Student: The target is a DUF3144 domain-containing protein from Pseudomonadota, with this sequence: MSEEEIDQQFREMADKFIDLANGQAERVNRENVSLALLYAAARFNAFVVASHAKDITAYDADRERAAEYFRGQYQSMLDENMRDYREAFETLPYAHLIPDKSS

The starting design is a 75-residue minibinder: AHSFLFALLKNVRNVRMLKYIYKVFGGVVKEILENPEASKEYYMEIYGYTPEDFEELKELARKLLEYYERWERSR

Predicted starting complex, target first:
């Protein structure tokens, strides 16, 4: 599988989670949806770490570096997306005037 | 029977994530390759690896380093 195909599969998975979040945002404010999504990611990431550990000793041996890994990946992805939105403002300065679907 | 590092090295294929795996786990990966007998004892004791599990981890560790070195040359 090519690097481009792997990247596309990852983006498609992420888009599905974003679609769910957008759907929730029609019923609750976006700040609450954003926090819930962040919590869900943390819970699933912790589950992945735990699922590979045969016992608490193995889990404790994995915990610190696993947390470091997820924190760093999240920070990197957040920084990238914040840069993307900053560029969007420079390209489309009136984007904030486009009607929002939430009420 | 496996560790989080093993799972990452075996299953993560995204190039961006592989580079970050090296950033966080590069020291651990180098230790595995530089001190394999001590590492084998550790992984068997702490994670319950069989000798075959550890040989696979070593191979995955070597592949990560080779990938990272190739990436460094190409940038």
């Amino acid at each position: 599988m090519s690097e481009e195909e792997i990247d596309q599969q990852f983006r498609e998975m992420a888009d599905k989670f974003i679609d769910l979040a957008n759907g929730q945002a029609e019923r609750v404010n976006r700040e609450n949806v954003s926090l819930a999504l962040l919590y869900a990611a943390a819970r699933f990431n912790a589950f992945v770490v735990a699922s590979h550990a045969k016992d608490i000793t193995a889990y404790d041996a994995d915990r610190e570096r696993a947390a470091e890994y997820f924190r760093g990946q999240y920070q990197s992805m957040l920084d990238e997306n914040m840069r993307d939105y900053r560029e969007a403002f420079e390209t489309l300065p009136y984007a904030h005037l486009i009607p929002d679907k939430s009420s | 029977a496996h560790s989080f590092l093993f799972a990452l090295l075996k299953n993560v294929r995204n190039v961006r994530m592989l580079k970050y795996i090296y950033k966080v786990f590069g020291g651990v990966v180098k230790e595995i390759l530089e001190n394999p007998e001590a590492s084998k004892e550790y992984y068997m004791e702490i994670y319950g690896y069989t000798p075959e599990d550890f040989e696979e981890l070593k191979e995955l560790a070597r592949k990560l380093l080779e990938y990272y070195e190739r990436w460094e040359r190409s940038r």

Where do they meet?

Tutor: On a mostly helical surface of the target. The binder's first helix sets F4 among target V49, D62, A66, Y69 and F70. Its second helix runs along the target from R65 to E80, and its third reaches target T57, A58, A61 and D62. The structures and the effects of each change are computed from models of the interface, not measured. Each mutant is compared with the template, meaning the best design so far.

Student: What does S3Y do to the binder?

Tutor: Predicted affinity is lower. Binder S3 sits in a loop and only grazes target H52 and D62. The tyrosine mutant cannot be placed reliably, so a lack of room for the ring is only a guess.

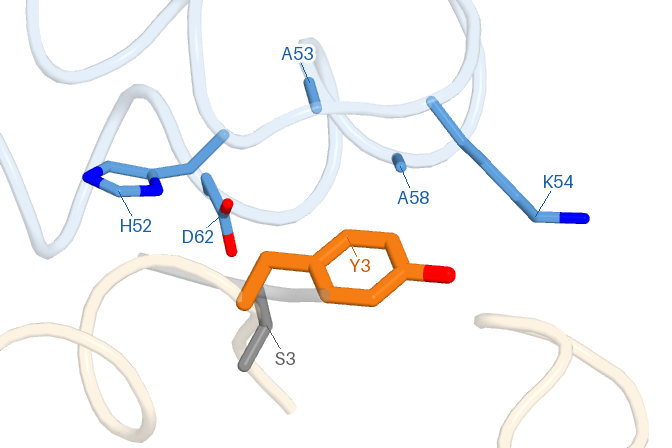
S3Y near target H52, K54 and D62, with the old side chain gray, the new one orange and target residues blue. Only one of the repeated predictions is pictured each time, with dashes for its possible hydrogen bonds; only those that persist from model to model count as bonds in the text.

Student: And R16Q, in the second helix?

Tutor: Predicted affinity is about the same, so the template keeps arginine. Binder R16 forms a salt bridge with target E80, whereas glutamine hardly reaches target Q73, S76 and E80. That charge pair appears to add little.

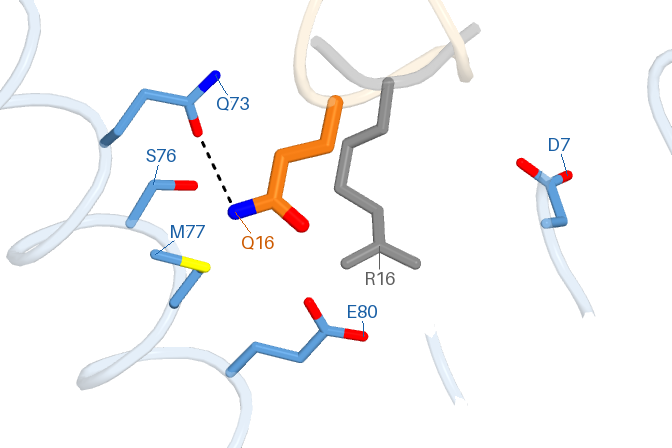
R16Q beside target Q73, S76 and E80.

Student: What about V24F, further along that helix?

Tutor: It is a poorer predicted binder. Binder V24 rests against target E68 and Y69 and makes a backbone hydrogen bond to target R65. Phenylalanine may be too bulky there, though the mutant's structure is too uncertain to show it.

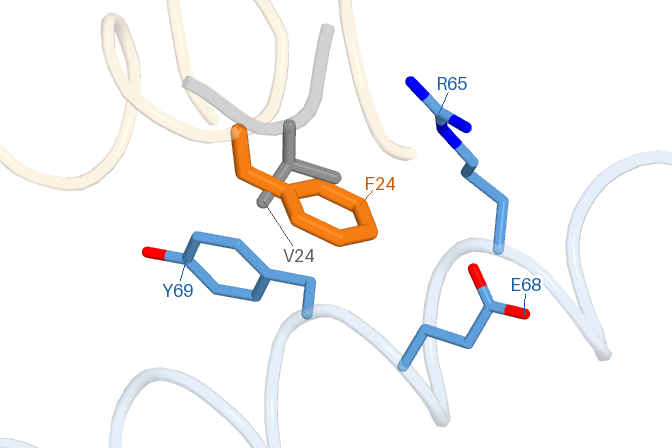
V24F with target R65, E68 and Y69.

Student: How does V28E fare?

Tutor: Predicted affinity is essentially unchanged, and valine stays. In the binder's second helix, V28 leans on target R65, and glutamate replaces that packing with a salt bridge. The two ways of engaging the arginine seem to be worth about the same.

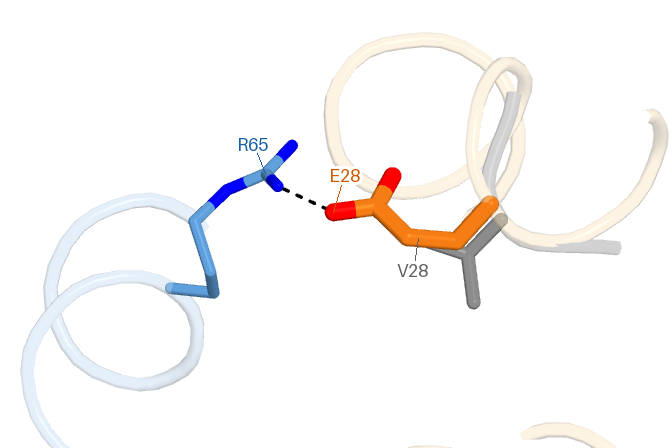
V28E next to target R65.

Student: What happens with I46V, in the third helix?

Tutor: Predicted affinity holds steady, so the change is not kept. Binder I46 contacts target T57, while valine, a carbon shorter, only brushes target T57, A58 and A61. Binder R16 also gains a backbone hydrogen bond to target Q73. Either the lost packing is minor or the new bond offsets it.

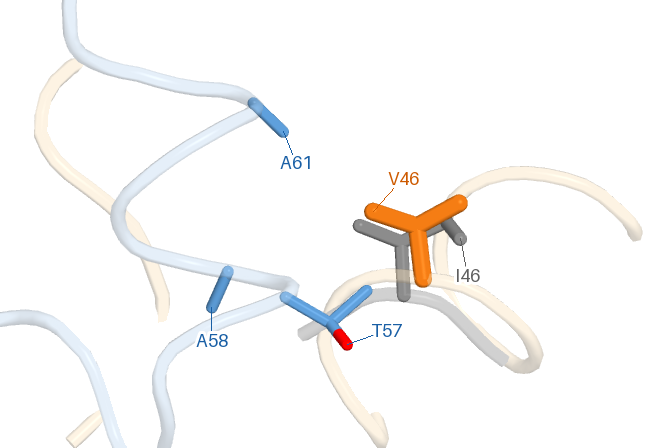
I46V near target T57, A58 and A61.

Student: And F4M, in the first helix?

Tutor: It is a comparable predicted binder, and phenylalanine stays. Methionine preserves the packing against target V49, D62 and F70 and the backbone hydrogen bond to D62, but loses target A66 and Y69. A flexible hydrophobic chain can apparently stand in for the ring.

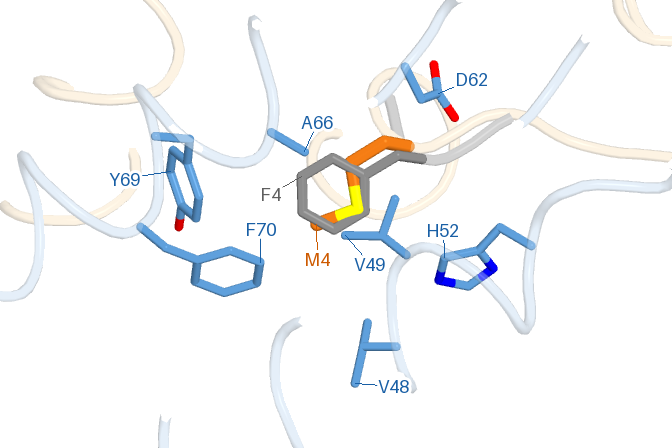
F4M among target V49, D62, A66, Y69 and F70.

Student: What does R13A do?

Tutor: Predicted affinity stays level, and the template is unchanged. Binder R13 lies in a loop against target I6, which alanine scarcely reaches. Meanwhile binder R16 picks up a salt bridge with target D7. The long loop side chain looks dispensable, though that bridge may compensate.

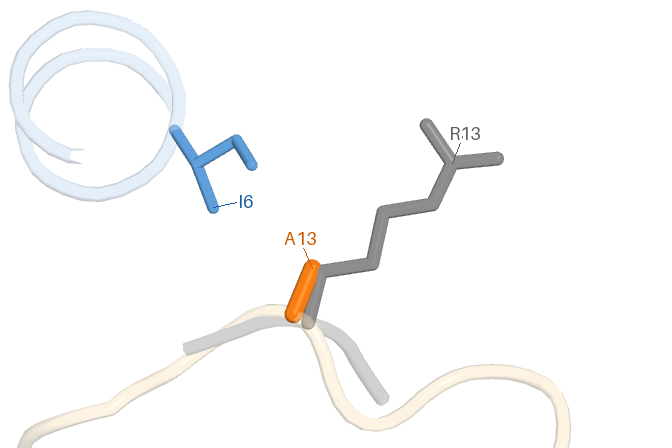
R13A beside target I6.

Student: How about G27D?

Tutor: Predicted affinity increases, and this mutant becomes the template. Binder G27, in the second helix, has no lasting contact with the target, but aspartate forms a salt bridge with target R65. The benefit plausibly comes from adding an interaction at an unused position, whereas V28E only trades one for another.

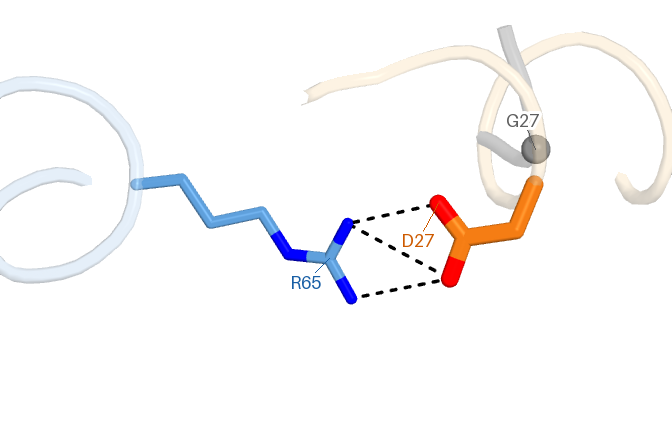
G27D next to target R65.

Student: And F25Y, in the same helix?

Tutor: Predicted affinity is higher, so Y25 joins D27 in the template. Both rings lie against target R65, and the contacts do not explain the gain. Tyrosine's hydroxyl may suit the polar surroundings of the arginine, but that is an inference.

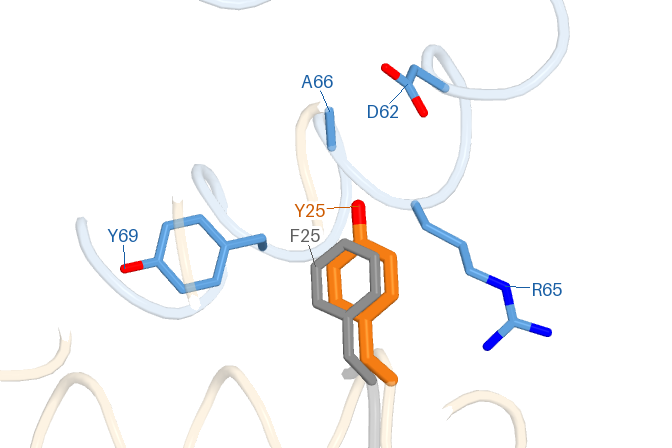
F25Y with target D62, R65, A66 and Y69.

Student: What comes of L8K, in the first helix?

Tutor: Predicted affinity decreases. Lysine touches target Y69 as leucine does, but other contacts shift. Binder A1 loses target H52 and binder R16 loses its packing against target Q73 and M77, while binder N14 gains a hydrogen bond to target D7. Putting a charge at this hydrophobic contact may disturb how the binder sits.

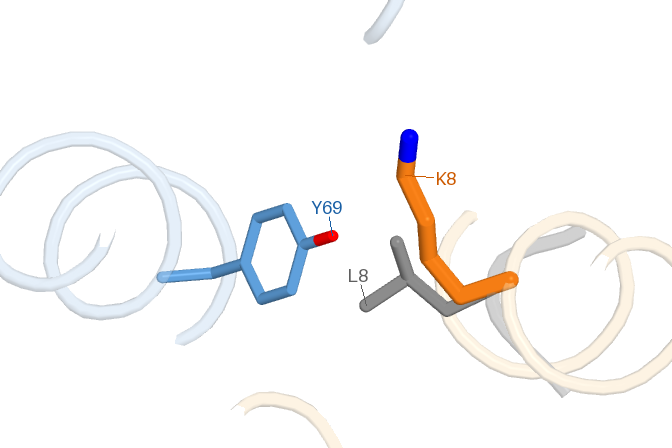
L8K beside target Y69.

Student: What about Y25E?

Tutor: It is a far poorer predicted binder. Binder Y25 rests against target R65, and with glutamate there is no dependable structure to inspect. An acid might seem a natural partner for arginine, but both phenylalanine and tyrosine do better, suggesting that this position needs a ring's broad packing surface.

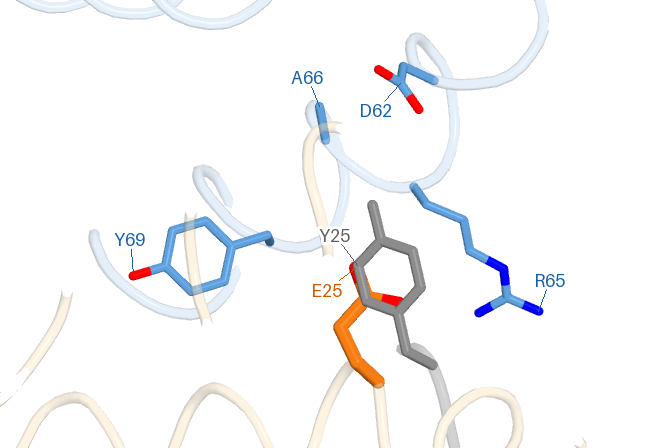
Y25E with target D62, R65, A66 and Y69.

Student: How does Y20Q fare?

Tutor: Predicted affinity is much higher, and Q20 enters the template. In the binder's second helix, Y20 lies over target Y69, G72 and S76. Glutamine fits against target Y69, G72 and Q73 and hydrogen bonds to the backbone of target E68 and Y69. Binder R16 trades packing against target Q73 for a backbone hydrogen bond, and binder I21 loses contact with target Y69. Since target G72 has no side chain, a slimmer residue opposite it may let the helices settle together more comfortably.

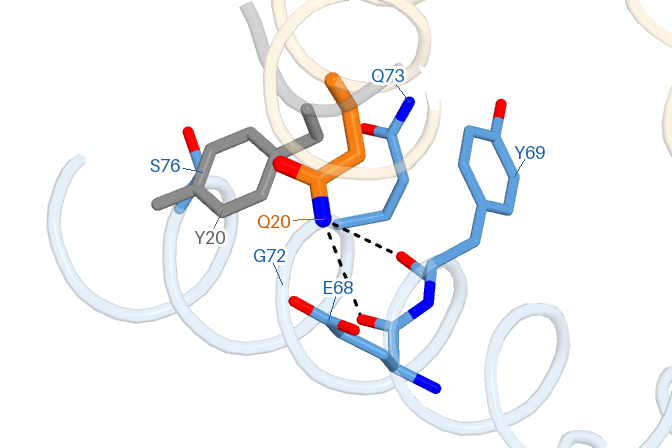
Y20Q facing target E68, Y69, G72, Q73 and S76.

Student: And V28A?

Tutor: Predicted affinity is lower. Binder V28 packs against target R65, which alanine only skims. Given that glutamate is tolerated in the starting design, the position seems to need a side chain long enough to engage that arginine.

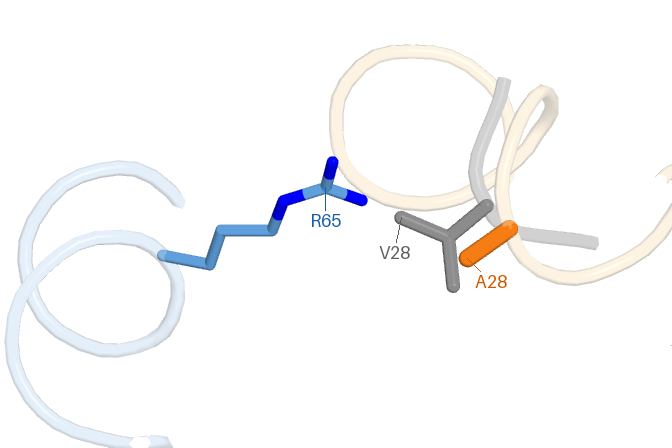
V28A next to target R65.

Student: What does Y47F do, in the third helix?

Tutor: Predicted affinity is much the same, and tyrosine stays. Both rings cover target A58, A61 and D62, but phenylalanine lacks the hydroxyl and loses the hydrogen bond to D62. That bond appears to contribute little.

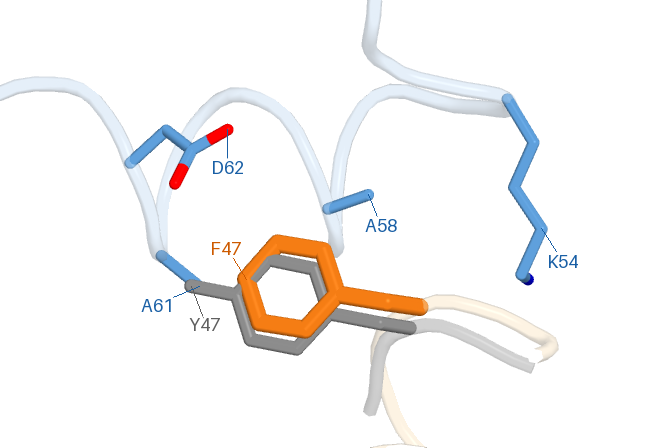
Y47F near target A58, A61 and D62.

Student: And Y47I?

Tutor: This one is a poorer predicted binder. Isoleucine makes only glancing contact with target K54, A58 and A61. Binder F4 also stops packing against target D62, and binder I46 against target T57, although binder Y25 gains a hydrogen bond to the backbone of target A66. Set beside Y47F, this suggests that the ring is what matters, perhaps also for seating its neighbors.

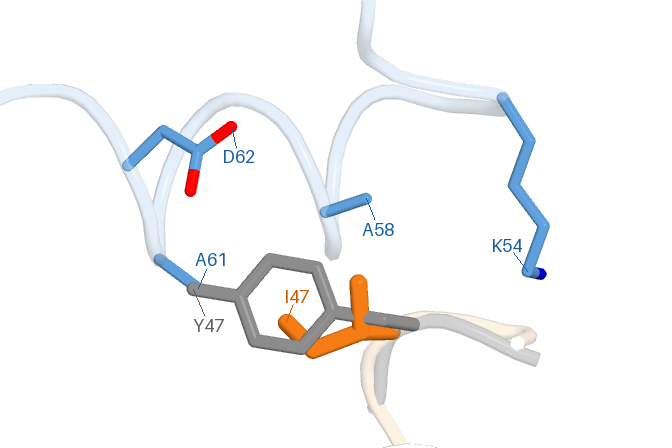
Y47I near target K54, A58, A61 and D62.

Student: What happens with V24W?

Tutor: Predicted affinity decreases sharply. Tryptophan keeps the backbone hydrogen bond to target R65 and the contacts with target E68 and Y69, but its packing moves off R65 and onto target G72. Binder I21 and Y25 now touch target Y69. However, binder R16 loses its backbone hydrogen bond to target Q73 and its contact with target M77, and binder Q20 loses its bond to the backbone of target E68. The large ring probably forces the helix into a less favorable fit.

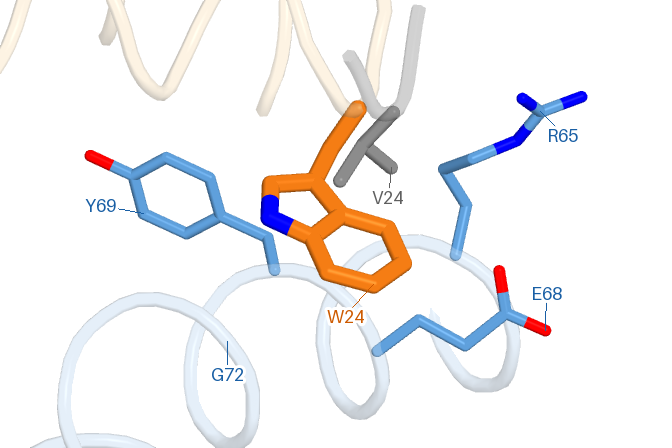
V24W with target R65, E68, Y69 and G72.

Student: How about V24K?

Tutor: Predicted affinity is far lower. Lysine also retains the backbone hydrogen bond and the contacts with target E68 and Y69, but no longer packs against target R65. Binder Q20 shifts its hydrogen bonding from the backbone of target E68 and Y69 to that of G72. Both lysine's length and a positive charge near target R65 could be responsible.

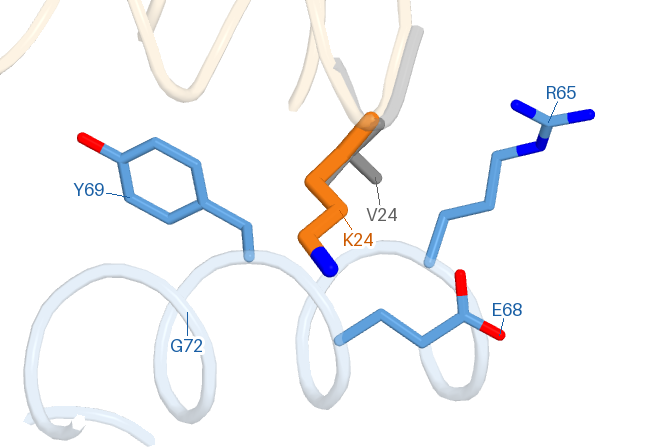
V24K with target R65, E68, Y69 and G72.

Student: What does Q20M do?

Tutor: It is a similar predicted binder, so glutamine stays. Methionine still fits against target Y69, G72 and Q73, but without the hydrogen bonds to the target backbone. The gain from Y20Q therefore probably owes more to replacing a bulky ring with a slender chain than to those bonds. Binder V28 also loses its contact with target R65 at no evident cost, so that contact may not fully explain V28A.

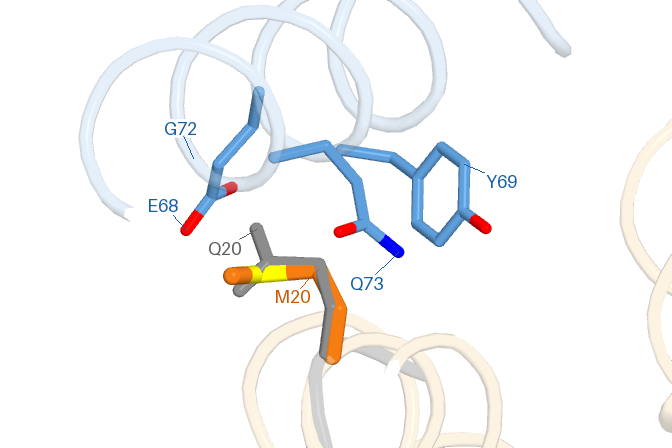
Q20M facing target E68, Y69, G72 and Q73.

Student: And V24Y?

Tutor: Predicted affinity is lower. Like tryptophan, tyrosine keeps the backbone hydrogen bond but exchanges packing against target R65 for target G72, and binder R16 and Q20 lose the same contacts. New ones do not make up the difference: binder N14 hydrogen bonds to target D7, and binder Y25 touches target Y69 and bonds to the backbone of target A66. Every larger residue tried here does worse than valine, which points to limited space.

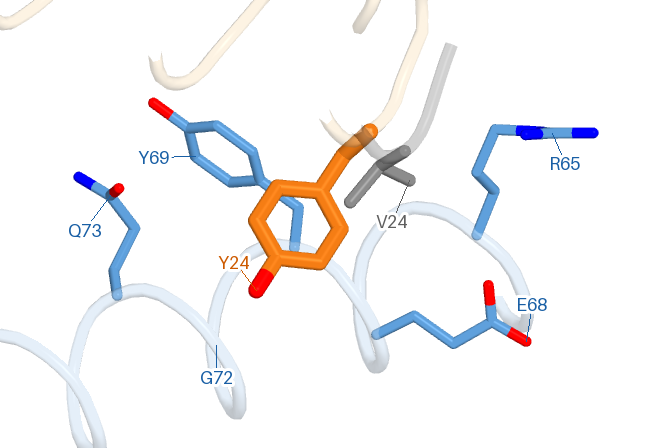
V24Y with target R65, E68, Y69, G72 and Q73.

Student: Which design comes out best overall?

Tutor: The one carrying G27D, F25Y and Y20Q. It is a far better predicted binder than the starting design, and its interface is modelled with confidence. Its sequence is: AHSFLFALLKNVRNVRMLKQIYKVYGDVVKEILENPEASKEYYMEIYGYTPEDFEELKELARKLLEYYERWERSR

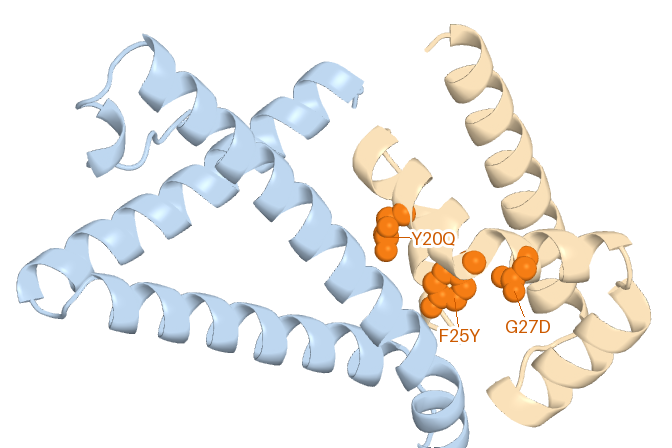
The whole final complex, with the target pale blue, the binder pale orange and the side chains from Y20Q, F25Y and G27D as orange spheres.

Student: So what does this target want from a binder?

Tutor: The predictions favor a second helix that fits closely along the target from R65 to Q73. That means slender glutamine or methionine at binder position 20 and compact valine at 24. Around target R65, they favor an aromatic ring at binder position 25, preferably tyrosine, an aspartate at 27, and more reach than alanine offers at 28.

On the binder's other helices, they favor phenylalanine or methionine at 4, leucine over lysine at 8, and an aromatic ring at 47 to cover target A58, A61 and D62. Binder positions 13, 16 and 46 each tolerate the shorter residue tried.

For predicted affinity, avoid tyrosine at binder positions 3 and 20, aromatic residues or lysine at 24, and the loss of the ring at 25 or 47. Fit generally appears to matter more here than any single side-chain hydrogen bond.